Designing a minibinder against 3-hydroxydecanoyl-[acyl-carrier-protein] dehydratase from Yersinia pestis

A binder for this site must cover a surface that is both oily and charged. Leucine, isoleucine, methionine and phenylalanine side chains lie across the target's β-strands and neighbouring loops, interspersed with arginine and lysine. The problem is to fit nonpolar groups against the former while leaving the latter access to water or a polar partner.

The target sequence is: MVDKRESYTKEDLEASGRGELFGAGGPPLPAGNMLMMDRIVKMIEDGGSHNKGYVEAELDINPDLWFFGCHFIGDPVMPGCLGLDAMWQLVGFYLGWLGGEGKGRALGVGEVKFTGQVLPDAKKVTYRINFKRVIMRKLIMGVADGEVLVDGKVIYTATDLKVGLFKDTNAF

The starting binder, 76 residues long, is: GLDFDHDLDPDSEADLDILIDLAFLADEFDELSDEDKKKLKRVAKRLAKQRDLFIKSGNPIVLEILEYVVDVVLNR

Computed backbone of the complex, before any changes:
């Protein structure tokens, strides 16, 4: 039985990465450098723009984050693909939060737009995920729209982020 | 949509999107119009005939989605 909390600390998200948050069958978040948020500040099952679920998470920005040292040398900027992956991470997390079991796999995304950037002098990135459709039966899948904000300004949008939880992923 | 009359390719990314859309339609089956229910049943019967092709493809995720559509639509 998943304890459906409204928020999660960094330590909780790290526990998810070790398989220790939602039980042995639940989907883990990525661990280490691939965990793209420091906290979840809001989890709502029947909220958001479609009343199908809402997740809001945050990543604190500072110049010492790993990607600034390599992306790119002399031109540090957060890779857009990490913001996209963060949104997929949160779609998978929500399915586990609802009690879904299995390994999370991104199944696709519709349109993705990058209209701004995250520089080392930014303070905070915010992710907003609005679910449109969720299957929680033998098949576990979710479809959501997402936004990435830097210091309150929307810089990325994604439509139809698709994630499923699966027990057998060998040939995917 | 529901008007296509060709087999799906388990290795096609475009056909995976179609299969995902079919899974969500199958999940909403009771809310569909009578016309759309009939169309979805015909699609599901076609998918059921393709089961061995999807098994042979060796992609268990795609097979699981197909099985969900077939089970929900045809075993009601």
């Amino acid at each position: 039985m998943v304890d459906k909390r409204e928020s999660y600390t960094k330590e909780d998200l790290e526990a998810s990465g070790r398989g220790e948050l939602f039980g042995a069958g639940g989907p883990p978040l990525p661990a280490g450098n691939m965990l793209m948020m420091d906290r979840i500040v809001k989890m709502i099952e029947d909220g958001g723009s479609h009343n199908k679920g809402y997740v809001e998470a945050e990543l604190d920005i500072n110049p010492d984050l790993w990607f600034f040292g390599c992306h790119f040398i002399g031109d540090p900027v957060m890779p857009g693909c990490l913001g996209l992956d963060a949104m997929w991470q949160l779609v998978g997390f929500y399915l586990g939060w609802l009690g879904g079991e299995g390994k999370g796999r991104a199944l696709g995304v519709g349109e993705v737009k990058f209209t701004g950037q995250v520089l080392p002098d930014a303070k905070k990135v915010t992710y907003r995920i609005n679910f449109k459709r969720v299957i929680m039966r033998k098949l576990i899948m979710g479809v959501a729209d997402g936004e990435v904000l830097v210091d309150g300004k929307v810089i990325y949008t994604a439509t139809d982020l698709k994630v499923g939880l699966f027990k057998d992923t060998n040939a995917f | 949509g529901l008007d296509f009359d060709h087999d799906l390719d388990p290795d096609s990314e475009a056909d995976l999107d179609i299969l995902i859309d079919l899974a969500f339609l199958a999940d909403e089956f009771d809310e569909l119009s009578d016309e759309d229910k009939k169309k979805l049943k015909r699609v599901a019967k076609r998918l059921a005939k393709q089961r061995d092709l999807f098994i042979k493809s060796g992609n268990p995720i795609v097979l699981e989605i197909l099985e969900y559509v077939v089970d929900v639509v045809l075993n009601r």

All structures here are computed, and the effect of each sequence change is inferred from how a structure prediction model rates the interface, with nothing measured experimentally.

The starting binder presents helices 1 and 3 to the target. On helix 1, I20 and F24 rest on the strands, while D17, D27 and E28 form salt bridges with target K162, R137 and R133, respectively. On helix 3, P60 and I61 meet the target's C-terminal region, and I65 and Y68 lie against target L139 and its neighbours. Each mutant is made from the best design so far and compared with it.

The first mutant, E28R, is predicted to bind about as well as the starting design. Binder E28 pairs with target R133, whereas the arginine finds no steady partner. Elsewhere, binder E64 settles against target L139. Tolerance of a charge reversal suggests that this salt bridge contributes little, as is common for ion pairs exposed to water. The change is not kept.

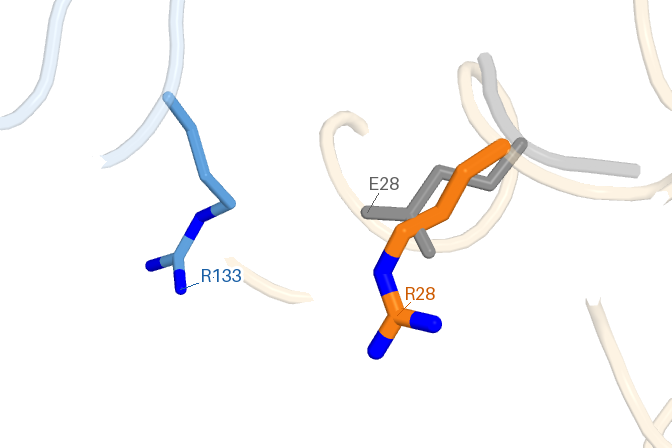
E28R near target R133, with the old side chain in gray, the new one in orange and the target in blue. Each close-up shows one of several predicted models, with close polar atoms joined by dashes; the description keeps to bonds found in a majority of the models.

With I65L, on helix 3, predicted affinity falls. Both side chains touch target L139 and M141, so the contacts alone do not explain the loss. Isoleucine branches at the β-carbon and leucine one carbon farther out, and the difference in shape may matter here. The binder retains I65.

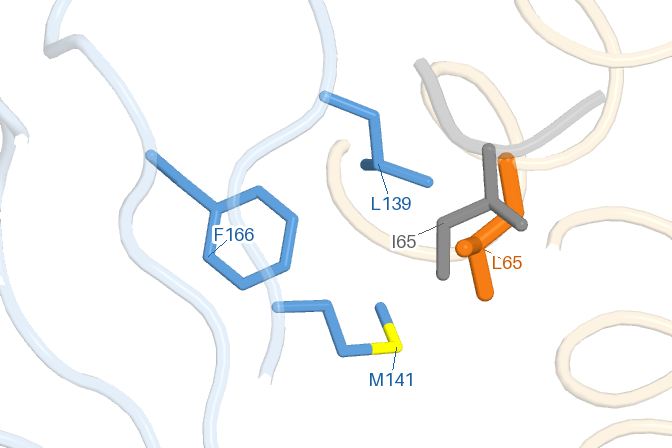
I65L with target L139, M141 and F166.

P60K, at the start of helix 3, is predicted to improve binding. The proline lies against target D168 and A171. The lysine touches D168 and N170, and its backbone forms a hydrogen bond with the backbone of N170. Replacing proline provides an amide hydrogen and relaxes a constraint on the main chain, either of which could help it meet this target loop. This mutant becomes the best design so far.

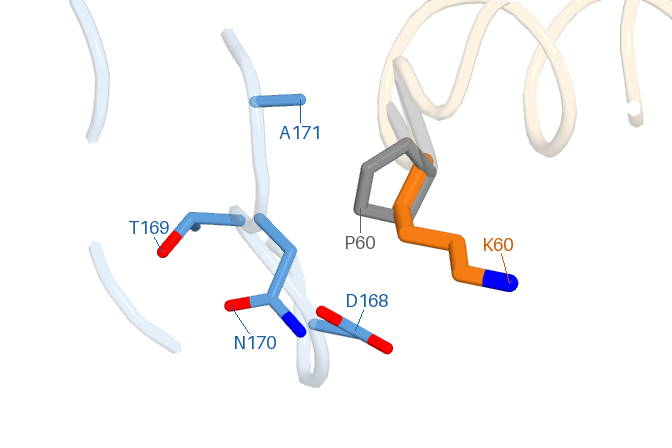
P60K beside target D168, T169, N170 and A171.

D27H+E64T leaves predicted affinity essentially unchanged. In the current model, binder D27 rests on target I135, and the histidine reaches both I135 and R137. Binder E64 only grazes the target, while the threonine sits against F166. Meanwhile, binder I65 loses touch with target M141. The gains and the loss may offset one another, and neither change is carried forward.

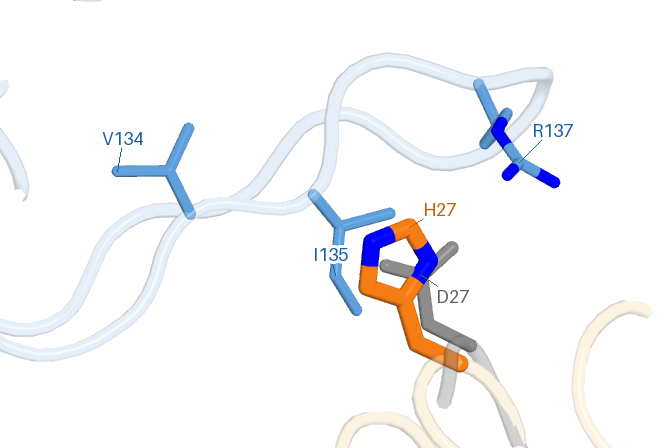
D27H with target V134, I135 and R137.

D27N likewise makes no clear difference to predicted binding. Asparagine has nearly the shape of aspartate without the charge, and it lies against target I135 just as the aspartate does. A negative charge therefore seems unnecessary at binder position 27. The best design so far is still the P60K mutant.

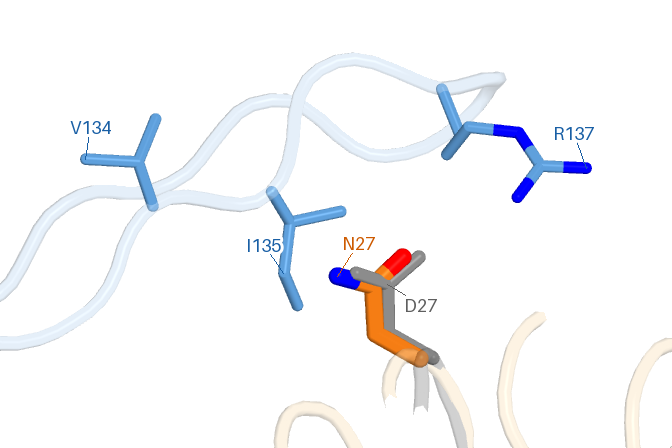
D27N near target V134, I135 and R137.

The mutant F24Y+Y68L is predicted to bind far more weakly. Binder F24 normally spreads over target R133, V134, I135, M141 and V143, and binder Y68 covers I135, R137 and L139. The mutant cannot be placed on the target with confidence, so its contacts are unknown. A hydroxyl at 24 might be costly to bury, or leucine at 68 might cover too little surface, but the two effects cannot be separated. Both changes are discarded.

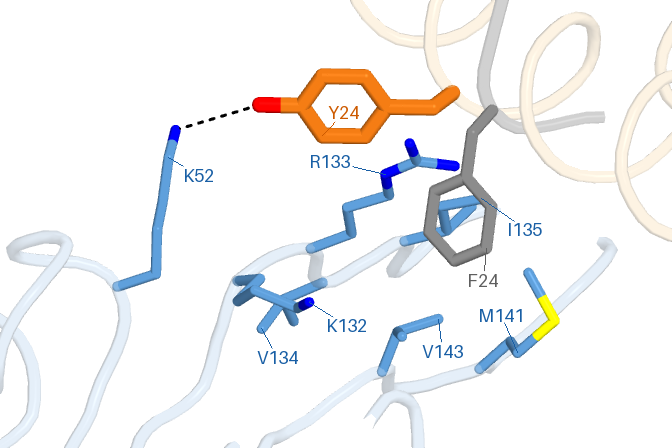
The F24Y position with target R133, V134, I135, M141 and V143.

For D17R+Y68M, predicted affinity holds about level. Binder position 17 gives up its salt bridge with target K162 and finds no lasting replacement. Methionine at 68 keeps the contacts with target I135 and L139 but not R137, which instead meets binder V72 and forms a backbone hydrogen bond with binder D27. On the strands, binder I20 loses target M141, and F24 trades V134 for G142. Neither the salt bridge at 17 nor a ring at 68 appears indispensable, although these shifts may compensate. The mutant is set aside.

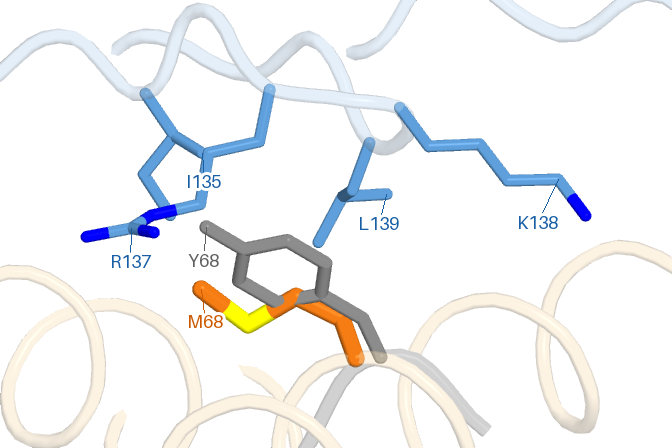
Y68M with target I135, R137, K138 and L139.

I61L is predicted to weaken binding. Binder I61 nestles among target R105, F166, T169 and F172, and leucine keeps all of these but T169. Nearby, binder N59 loses target F172, and K60 loses its backbone hydrogen bond to N170 while gaining a salt bridge with D168. Moving the branch point seems to disturb the fit against the whole C-terminal loop, and the new ion pair does not make up for it. I61 stays.

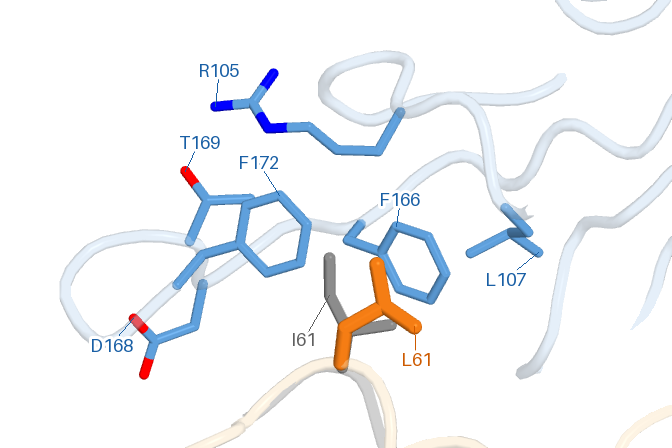
I61L among target R105, L107, F166, D168, T169 and F172.

I61V+Y68F is predicted to bind much as the best design so far does. Valine no longer reaches target R105 but preserves the contacts with F166, T169 and F172. Phenylalanine at 68 touches the same residues as tyrosine, and binder V72 comes against target R137. The result is consistent with a preference for β-branching at 61 and little need for the hydroxyl at 68. Neither change is adopted.

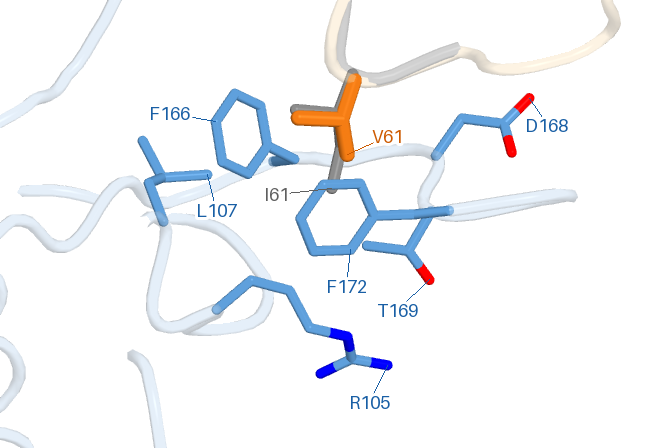
I61V among target R105, L107, F166, D168, T169 and F172.

Predicted affinity rises with L16F+D17Q, on helix 1. Binder L16 only brushes target L107, whereas phenylalanine lies against both L107 and F172. Glutamine at 17 replaces the salt bridge with hydrogen bonds to target K162 and to the backbone of L107, and binder D21 takes over as the ionic partner of K162. Binder I65 also gains target F166, and F24 exchanges V134 for G142. The larger ring and the longer, neutral amide both seem suited to this region, but their contributions are not isolated. Both join P60K in the best design so far.

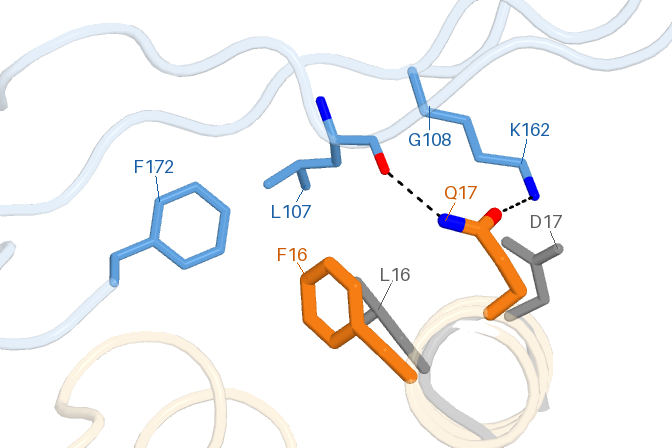
L16F+D17Q with target L107, G108, K162 and F172.

Q17D+I61K is predicted to impair binding severely. The restored aspartate at 17 holds no steady contact, so the glutamine's hydrogen bonds are gone. Lysine at 61 touches target L107, F166 and F172, bringing a charge into nonpolar surroundings. Binder F16 and N59 both lose target F172, and K60 loses its bond to N170. New contacts, from binder F24 to target R133 through a backbone hydrogen bond and from K60 to A171, evidently fall short. Either change could contribute, and both are dropped.

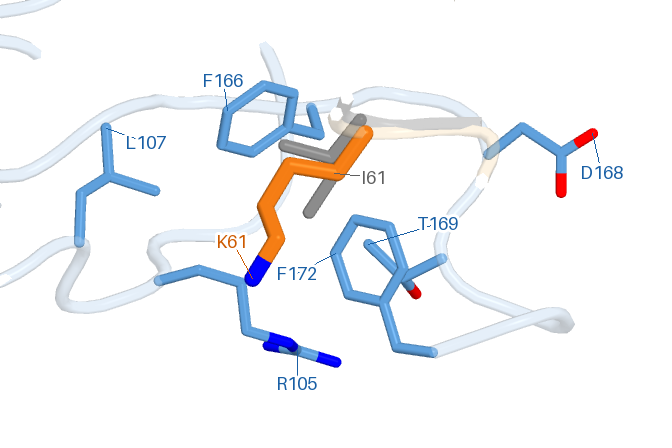
I61K among target R105, L107, F166, D168, T169 and F172.

With I65F, predicted affinity falls steeply. The ring keeps the isoleucine's contacts with target L139, M141 and F166 and even adds L107, while binder F24 loses target G142. Touching more residues need not mean fitting better, and the bulky ring may displace the binder. Together with I65L, this suggests that the space suits isoleucine's particular shape, and I65 remains.

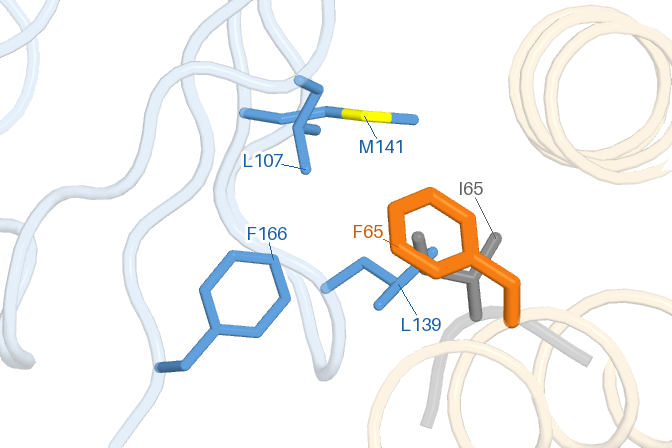
I65F with target L107, L139, M141 and F166.

E28R+K60A has little effect on predicted binding. Arginine at 28 lies against target R133 in place of the salt bridge. Alanine at 60 reproduces the lysine's contacts with target D168 and N170, including the backbone hydrogen bond. Since E28R alone was neutral earlier, the benefit of P60K probably comes from removing proline, with little owed to lysine's charge. The best design so far is unchanged.

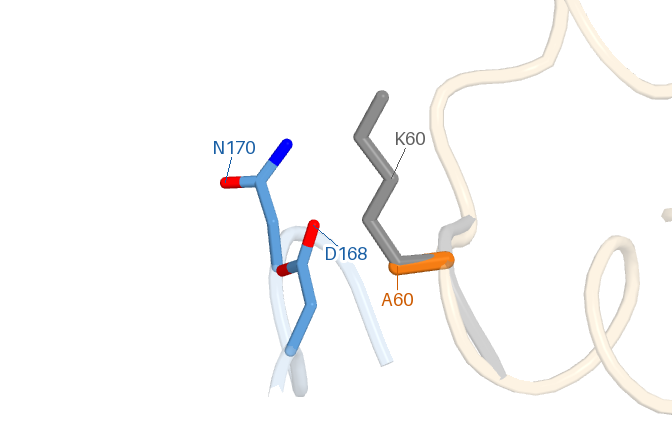
K60A beside target D168 and N170.

The mutant K60P+I61L is predicted to bind much worse. Proline returns to its position against target D168 and A171, and the backbone hydrogen bond to N170 disappears. Leucine this time touches the same target residues as isoleucine. Each of these residues was the less favorable choice in an earlier single comparison, so their penalties plausibly combine. K60 and I61 are retained.

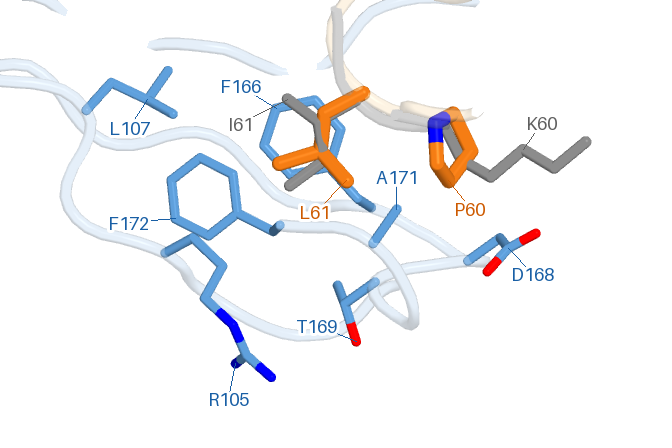
K60P+I61L with target R105, F166, D168, T169, A171 and F172.

F24E is predicted to bind more weakly. The glutamate forms salt bridges with target R133 and K162 and still touches M141, but it surrenders the ring's contacts with I135, G142 and V143. Binder Q17 loses its hydrogen bond to K162, and binder E64 and I65 part from target L139 and M141, respectively. Covering this nonpolar patch appears to be worth more than pairing with the charges around it, so F24 stays.

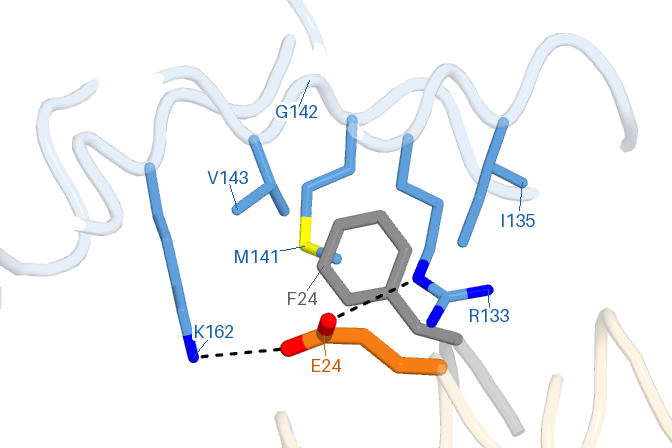
F24E with target R133, I135, M141, G142, V143 and K162.

D27N+F29W is predicted to strengthen binding. Asparagine at 27 keeps the contact with target I135 and trades the salt bridge to R137, present in this background, for a hydrogen bond to the backbone of V134. Binder F24 regains target V134, and D21 switches from target K162 to R133. Neither residue at 29 touches the target steadily, so any effect of the tryptophan is presumably indirect. Because D27N alone was neutral in an earlier background, the gain cannot be assigned to it. Both changes are kept.

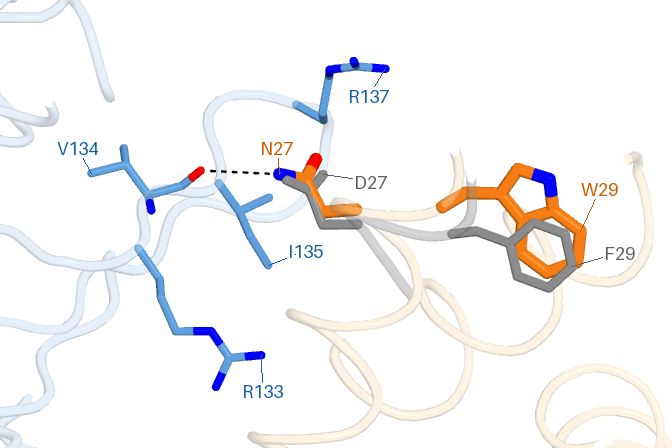
D27N+F29W with target R133, V134, I135 and R137.

The best design overall carries L16F+D17Q+D27N+F29W+P60K. It is predicted to bind far better than the starting design, and its interface is modelled with confidence.

Its sequence is: GLDFDHDLDPDSEADFQILIDLAFLANEWDELSDEDKKKLKRVAKRLAKQRDLFIKSGNKIVLEILEYVVDVVLNR

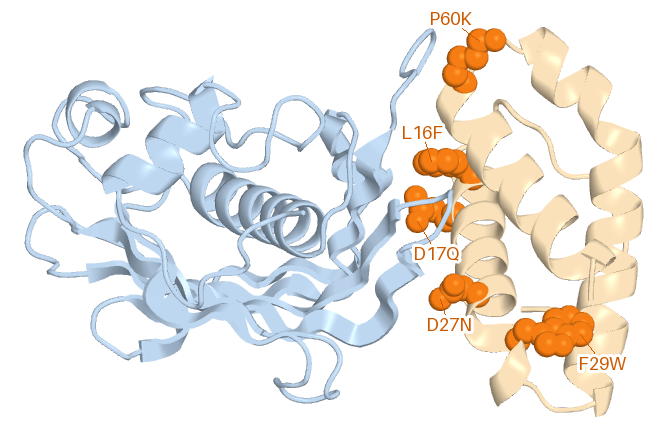
The final complex, with the target in pale blue, the binder in pale orange and the side chains that differ from the start as orange spheres.

The predictions favor a binder built around closely fitted nonpolar side chains. Binder position 24 is best served by phenylalanine over target I135, M141 and V143, position 65 by isoleucine against L139 and M141, and position 61 by isoleucine, or perhaps valine, against F166, T169 and F172. Position 68 appears more accommodating, with tyrosine, phenylalanine or methionine covering target I135 and L139. Phenylalanine at 16 and glutamine at 17 are favored as a pair around target L107, as are asparagine at 27 and tryptophan at 29.

Every predicted improvement comes with a new hydrogen bond to the target's backbone, at N170, L107 or V134, whereas the salt bridges from binder positions 17, 27 and 28 appear expendable. The predictions argue against proline at 60, leucine at 61 or 65, phenylalanine at 65 and glutamate at 24. They also disfavor F24Y+Y68L and Q17D+I61K, although the responsibility within each pair remains unresolved.